Shaping a helical minibinder against a putative pre-16S rRNA nuclease

An isoleucine sits in a loop of the target, a putative pre-16S rRNA nuclease from Verrucomicrobiota, just beyond a pair of aspartates. This loop, a neighboring strand and nearby helices form the site for a 68-residue minibinder. All structures and binding outcomes here are computed predictions, not measurements.

Target sequence: MPNYLGVDYGTKRIGLAWADDLGIALPIGAFPGVDDSSYLEKFREVVEQKKINEIIVGYPIHMDGTVGIRAKEVDIFIKTIEETFKIPVHRVDERLTSVAAEQAIGKQSAKKKKQNLGKIDASAAGLILHDFIENRKIIAPPGI

Starting binder: SPEIEAQKRIYLRPSGRLLRLMIRRGNRLLAEAAAAGDPARYADVARRFRAILSAGIDQVRDFLRDNQ

Here is the predicted structure of the unmutated complex.
Amino acid sequence: MPNYLGVDYGTKRIGLAWADDLGIALPIGAFPGVDDSSYLEKFREVVEQKKINEIIVGYPIHMDGTVGIRAKEVDIFIKTIEETFKIPVHRVDERLTSVAAEQAIGKQSAKKKKQNLGKIDASAAGLILHDFIENRKIIAPPGI
Amino acid sequence: SPEIEAQKRIYLRPSGRLLRLMIRRGNRLLAEAAAAGDPARYADVARRFRAILSAGIDQVRDFLRDNQ
């Protein structure tokens, strides 16, 4: 029986969402980001409590198709999660998710856009997870 | 404060869209169970869907309370 964890990566906060075999993505919270030394322990608590067996991580690709420093940070995060928990981790292109569509529609000043860059919440994780469940489209790991 | 209200607007906008997607998927599962003539499946989906929505509503309520 699948138990999915959707992840919206961030340095300050990580957004998490969960779905069982029904595939209804439920946001479960914003948690400490990778800058916080407790983040992995908090992540473990969720993985164990929800009996997570598949992890879905949003992958930030620039709208022009290039990958930047943020994508490399996500790759390091994914490697840590894979090594720690031994659970399959899949990458989902954030350009194709409802999170990217919401961000693209919003009009923001250049300053406010910079302040919101890399911002994480549980609803974003839910949209990432929802899009994976509906479409099953993933990005291959780098170097494969 | 104005900053807290701005943060709530940013967080709640994706929540509104996600809530609509959750409802759409739950209704699709119910329709599938009804079309299959499976009242036990329909009842199970309805119960679990209701519980998931209730948990989601509680999380939004807790967020608003904690960020007052």

The binder's first helix lies across the target's Ile24, Leu127 and His130, while its second runs past the target's Asp20, Asp21 and Leu26. Each trial mutates the parent, meaning the best binder so far.

Trial 1 puts glutamate in place of Ser15, and predicted affinity is essentially unchanged. This first-helix serine hydrogen-bonds to the target's Ser123, whereas glutamate only rests against it. The binder shifts, and its Arg17 loses a hydrogen bond to the target's Ser98. Neither bond seems decisive, and the parent stays.

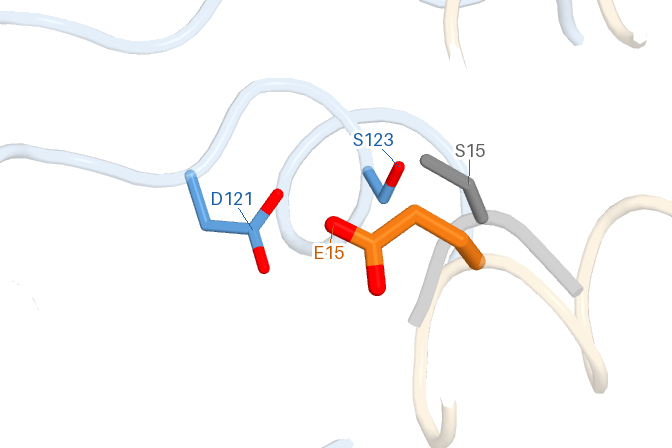
Glutamate in place of Ser15 near target Asp121 and Ser123, with the old side chain gray, the new one orange and target residues blue. In every panel, a dashed line is a polar contact in that particular model; the text follows the consensus of the predictions, so the two can differ.

Trial 2, glutamate in place of Arg48, is predicted to diminish binding greatly. From the second helix, the arginine forms salt bridges with the target's Asp20 and Asp21 and lies against its Leu22. The variant has no reliable docked position, plausibly because an acid now faces acids where a positive charge once attracted them.

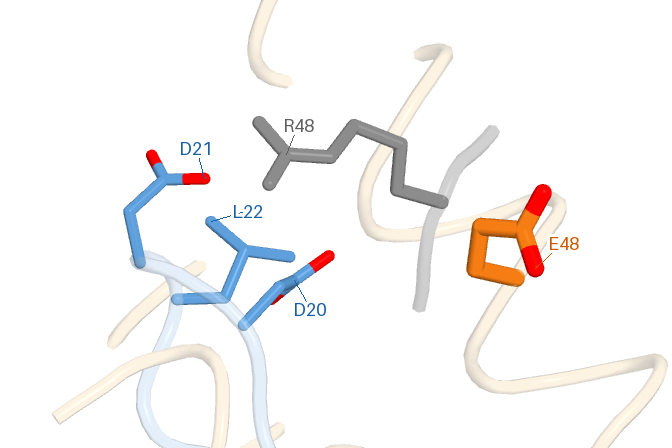
Glutamate in place of Arg48, overlaid on the parent's pose, with target Asp20, Asp21 and Leu22.

With isoleucine in place of Arg25 in trial 3, predicted affinity decreases sharply. This first-helix arginine hydrogen-bonds to the target backbone at Leu22 and Gly23, lies along Gly23 and Ile24, and pairs with Glu134. Isoleucine can supply none of the polar interactions, which may be why no convincing complex forms.

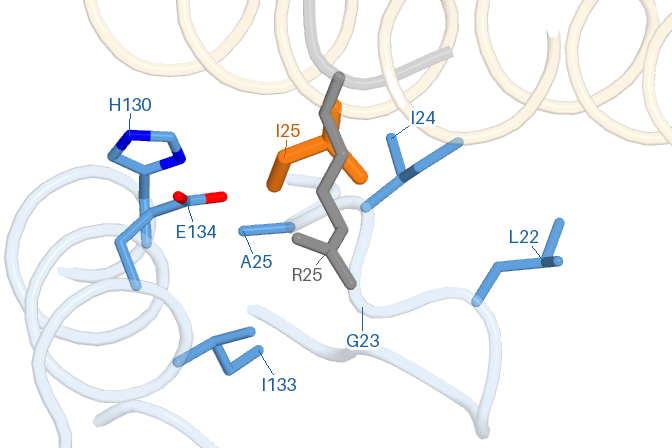
Isoleucine in place of Arg25, overlaid on the parent's pose, near target Leu22, Gly23, Ile24 and Glu134.

Trial 4 combines phenylalanine in place of Leu29 with histidine in place of Arg48, and the variant is predicted to bind far more weakly. Leu29, on the first helix, normally covers the target's Leu22 and Ile24. Histidine is short and mostly uncharged, a poor partner for the aspartates. The binder's placement becomes uncertain, and the two effects cannot be separated.

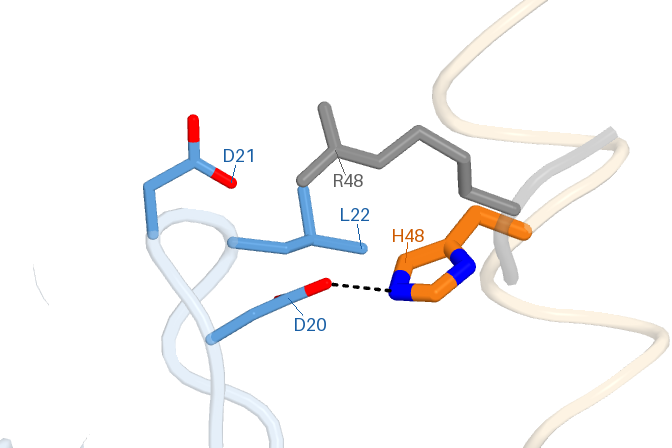
Histidine in place of Arg48, with target Asp20, Asp21 and Leu22.

Trial 5 sets isoleucine in place of Gly26 and tyrosine in place of Arg48. Predicted affinity decreases steeply. The first-helix glycine just grazes the target's Ile24, so a branched side chain might crowd it, while tyrosine offers the aspartates no charge. Either could account for the lack of a dependable pose.

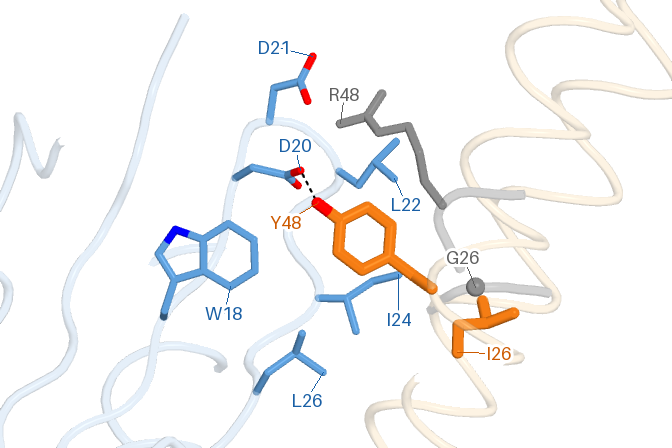
Isoleucine in place of Gly26 and tyrosine in place of Arg48, near target Asp20, Asp21, Leu22 and Ile24.

Leucine in place of Arg48, in trial 6, is predicted to diminish binding severely. Leucine could in principle keep the nonpolar contact with the target's Leu22, yet the binder finds no settled position. Removing the salt bridges appears costly even without introducing repulsion.

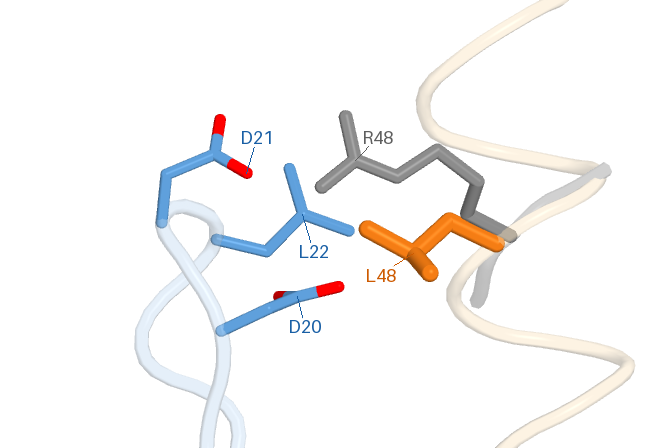
Leucine in place of Arg48, overlaid on the parent's pose, with target Asp20, Asp21 and Leu22.

Trial 7 brings leucine in place of Ile52 and glutamate in place of Asp62, together predicted to boost binding. Both are on the second helix. Leucine meets the target's Ile24 and Leu26, as isoleucine did, and glutamate brushes the target's Lys119, where aspartate had no steady contact. The binder's Leu29 loses touch with the target's Ile24. A better nonpolar fit or a longer reach toward the lysine might help, but neither is tested alone. This variant becomes the parent.

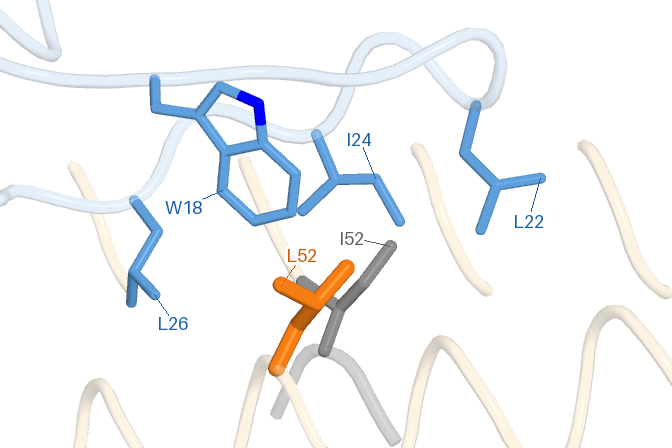
Leucine in place of Ile52, with target Trp18, Leu22, Ile24 and Leu26.

In trial 8, with asparagine in place of Gln7 and phenylalanine in place of Leu18, predicted affinity decreases. On the first helix, Leu18 nestles among the target's Pro27, Gly126 and Leu127. The ring keeps these partners and adds Ala25 and Leu26, while the asparagine newly meets the target's Lys112. The binder's Ile10 and Leu29 also gain contacts, but its Arg17 and Gln59 stop resting on the target's Leu127 and Pro27, respectively. The ring may be displacing its neighbors, though the asparagine could share the blame.

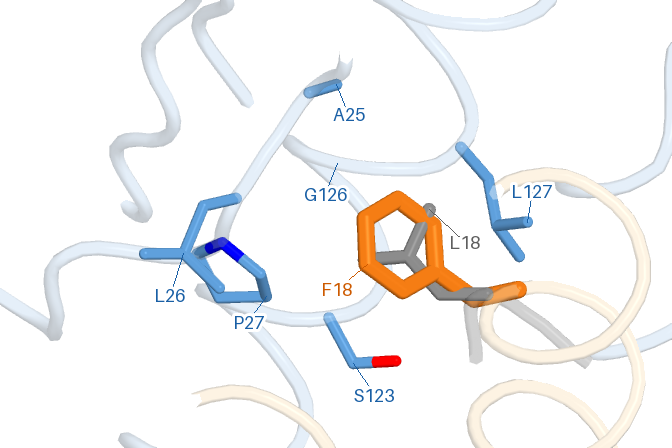
Phenylalanine in place of Leu18, near target Ala25, Leu26, Pro27, Gly126 and Leu127.

Trial 9 pairs aspartate in place of Ser15 with phenylalanine in place of Leu18, and this binder is predicted to bind much more weakly. Aspartate loses the hydrogen bond to the target's Ser123, which the ring and the binder's Arg13 now touch. The binder shifts, its Ala55 leaving the target's Leu26 and its Gln59 giving up a backbone hydrogen bond to the target's Pro27. The ring again coincides with lost second-helix contact, although aspartate may contribute.

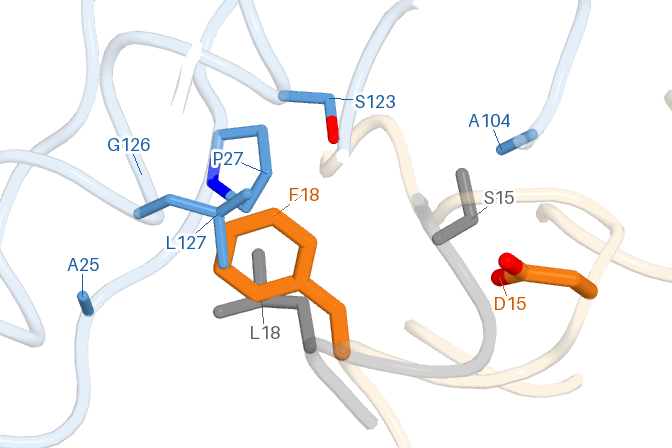
Aspartate in place of Ser15 and phenylalanine in place of Leu18, near target Pro27, Ser123, Gly126 and Leu127.

Trial 10 has alanine in place of Arg48, and predicted affinity decreases drastically. No trustworthy complex emerges. A methyl group is unlikely to clash, so the cause is probably the missing interactions with the target's aspartates and Leu22.

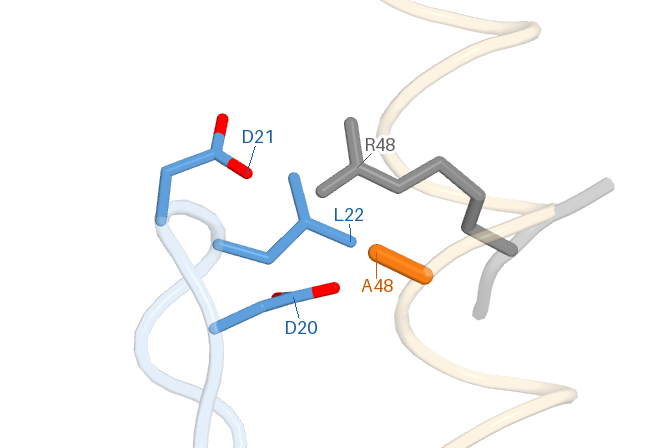
Alanine in place of Arg48, overlaid on the parent's pose, with target Asp20, Asp21 and Leu22.

Valine in place of Met22, in trial 11, is predicted to diminish binding greatly. Both side chains touch the target's Ile24 from the first helix, but with valine the binder moves, and its Ala55 and Gln59 no longer lie against the target's Leu26 and Pro27. A short, branched residue may not fill the space as methionine does.

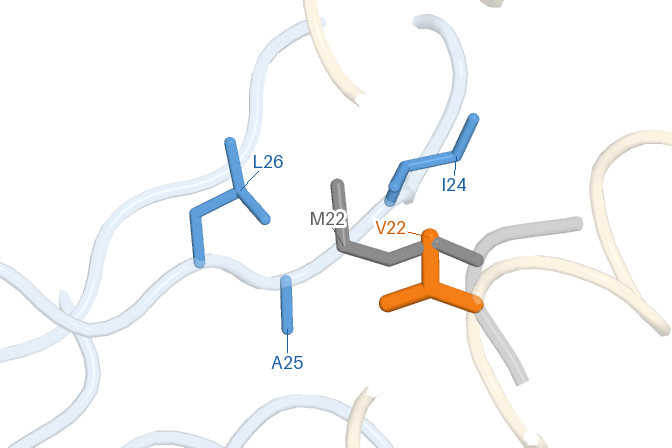
Valine in place of Met22, with target Ile24, Ala25 and Leu26.

With phenylalanine in place of Met22, the trial 12 variant is predicted to bind far more weakly. Contact with the target's Ile24 survives, though the binder again shifts. The contacts alone do not explain the loss. Since both a smaller and a bulkier residue fare poorly, methionine's slender, flexible shape probably matters.

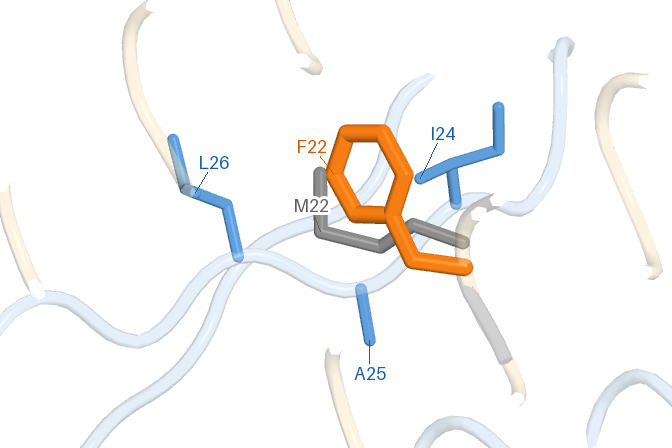
Phenylalanine in place of Met22, with target Ile24, Ala25 and Leu26.

Trial 13 joins isoleucine in place of Arg25 with lysine in place of Arg48. Predicted affinity decreases sharply, and the binder's position is unresolved. Lysine keeps a positive charge for the target's aspartates, but the isoleucine was already damaging by itself, so whether lysine could serve remains open.

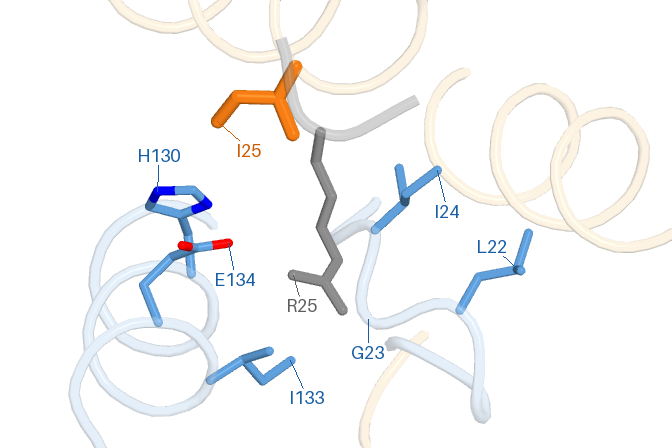
Isoleucine in place of Arg25, overlaid on the parent's pose, near target Gly23, Ile24, His130 and Glu134.

Phenylalanine in place of Arg25, in trial 14, is predicted to diminish binding heavily. A ring might cover the target's Gly23 and Ile24, but it cannot donate hydrogen bonds to the loop backbone or pair with the target's Glu134. As with isoleucine, no credible pose results, suggesting that nonpolar bulk is insufficient.

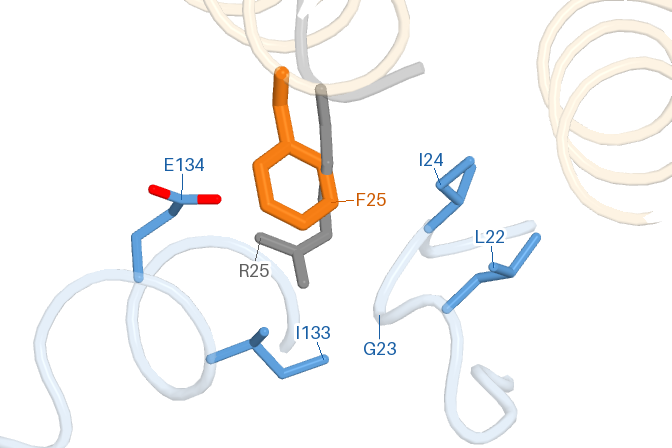
Phenylalanine in place of Arg25, overlaid on the parent's pose, near target Leu22, Gly23, Ile24 and Glu134.

Trial 15 introduces valine in place of Ile10 and arginine in place of Leu18, and the result is predicted to bind much more weakly. Ile10, on the first helix, only skims the target's Ile105 and Gly106. Forcing a charge among the target's nonpolar Pro27, Gly126 and Leu127 is the likelier reason that docking becomes unreliable, though valine is not ruled out.

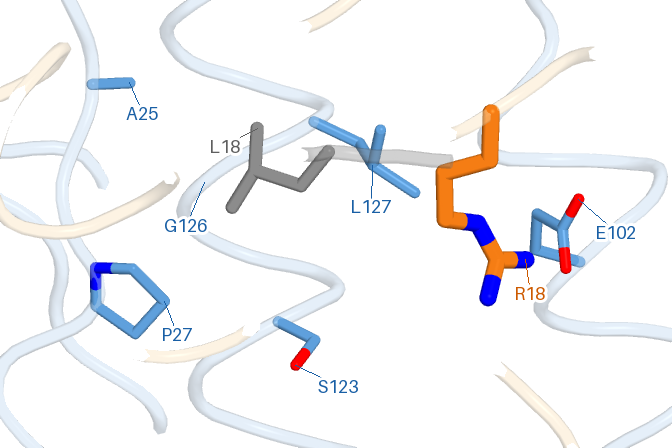
Arginine in place of Leu18, overlaid on the parent's pose, near target Pro27, Gly126 and Leu127.

With glycine in place of Arg48 in trial 16, predicted affinity decreases steeply. Glycine offers no side chain to the target's Asp20, Asp21 or Leu22 and may also loosen the helix. The binder has no well-defined placement.

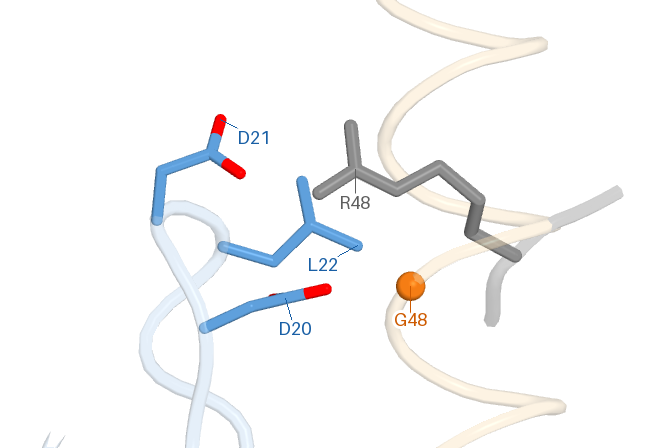
Glycine in place of Arg48, overlaid on the parent's pose, with target Asp20, Asp21 and Leu22.

Trial 17, glutamate in place of Arg24, is predicted to boost binding. This first-helix arginine makes only glancing contact with the target's His130, and glutamate makes no lasting contact, so the interface does not explain the gain. An acid might stabilize this arginine-rich helix by pairing with the binder's Arg20 or Arg28. The mutation is kept.

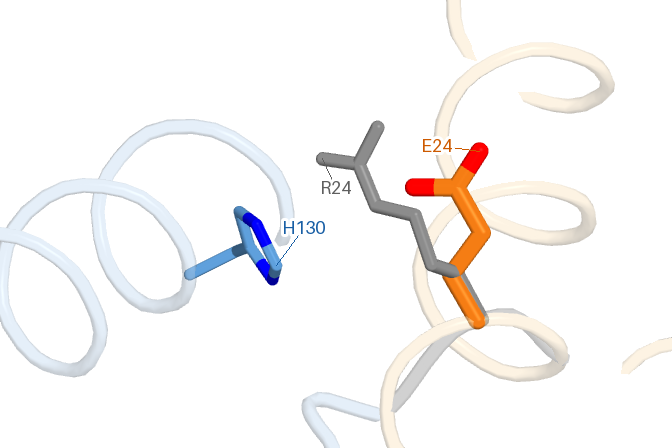
Glutamate in place of Arg24, with target His130.

This variant is the best overall, carrying glutamate in place of Arg24, leucine in place of Ile52 and glutamate in place of Asp62. It is predicted to bind far more tightly than the starting design, with a confidently modelled interface.

Final binder: SPEIEAQKRIYLRPSGRLLRLMIERGNRLLAEAAAAGDPARYADVARRFRALLSAGIDQVREFLRDNQ

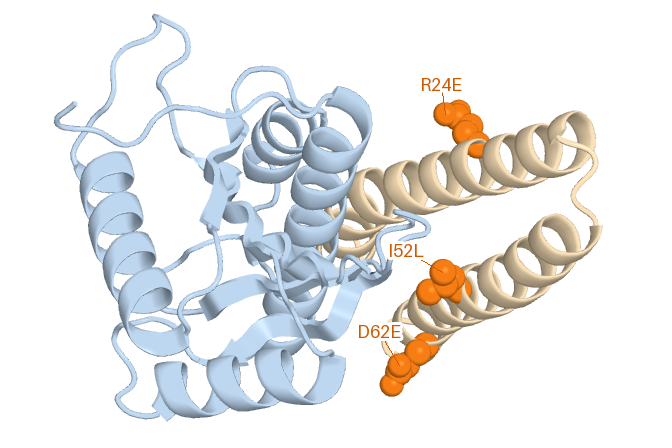
The final complex, with the target pale blue, the binder pale orange and side chains that differ from the start as orange spheres.

Against this target, the predictions favor two arginines flanking the Ile24 loop. The binder's Arg48 engages the target's Asp20 and Asp21, and its Arg25 engages the loop backbone and the target's Glu134. Between them, the binder's Met22, Phe49 and Leu52 provide nonpolar cover for the target's Ile24, with flexible methionine preferred at position 22. Leucine suits binder position 18, against the target's Pro27, Gly126 and Leu127, although its replacements appear only in combinations. Binder position 15 tolerates glutamate, and peripheral position 24 prefers it to arginine.

The predictions argue against neutral or acidic residues at binder position 48, hydrophobic replacements at 25, branched or aromatic residues at 22, and probably rings or charges at 18. They also favor keeping the binder's Ala55 and Gln59 seated on the target's Leu26 and Pro27, since added contacts elsewhere do not appear to make up for unseating them.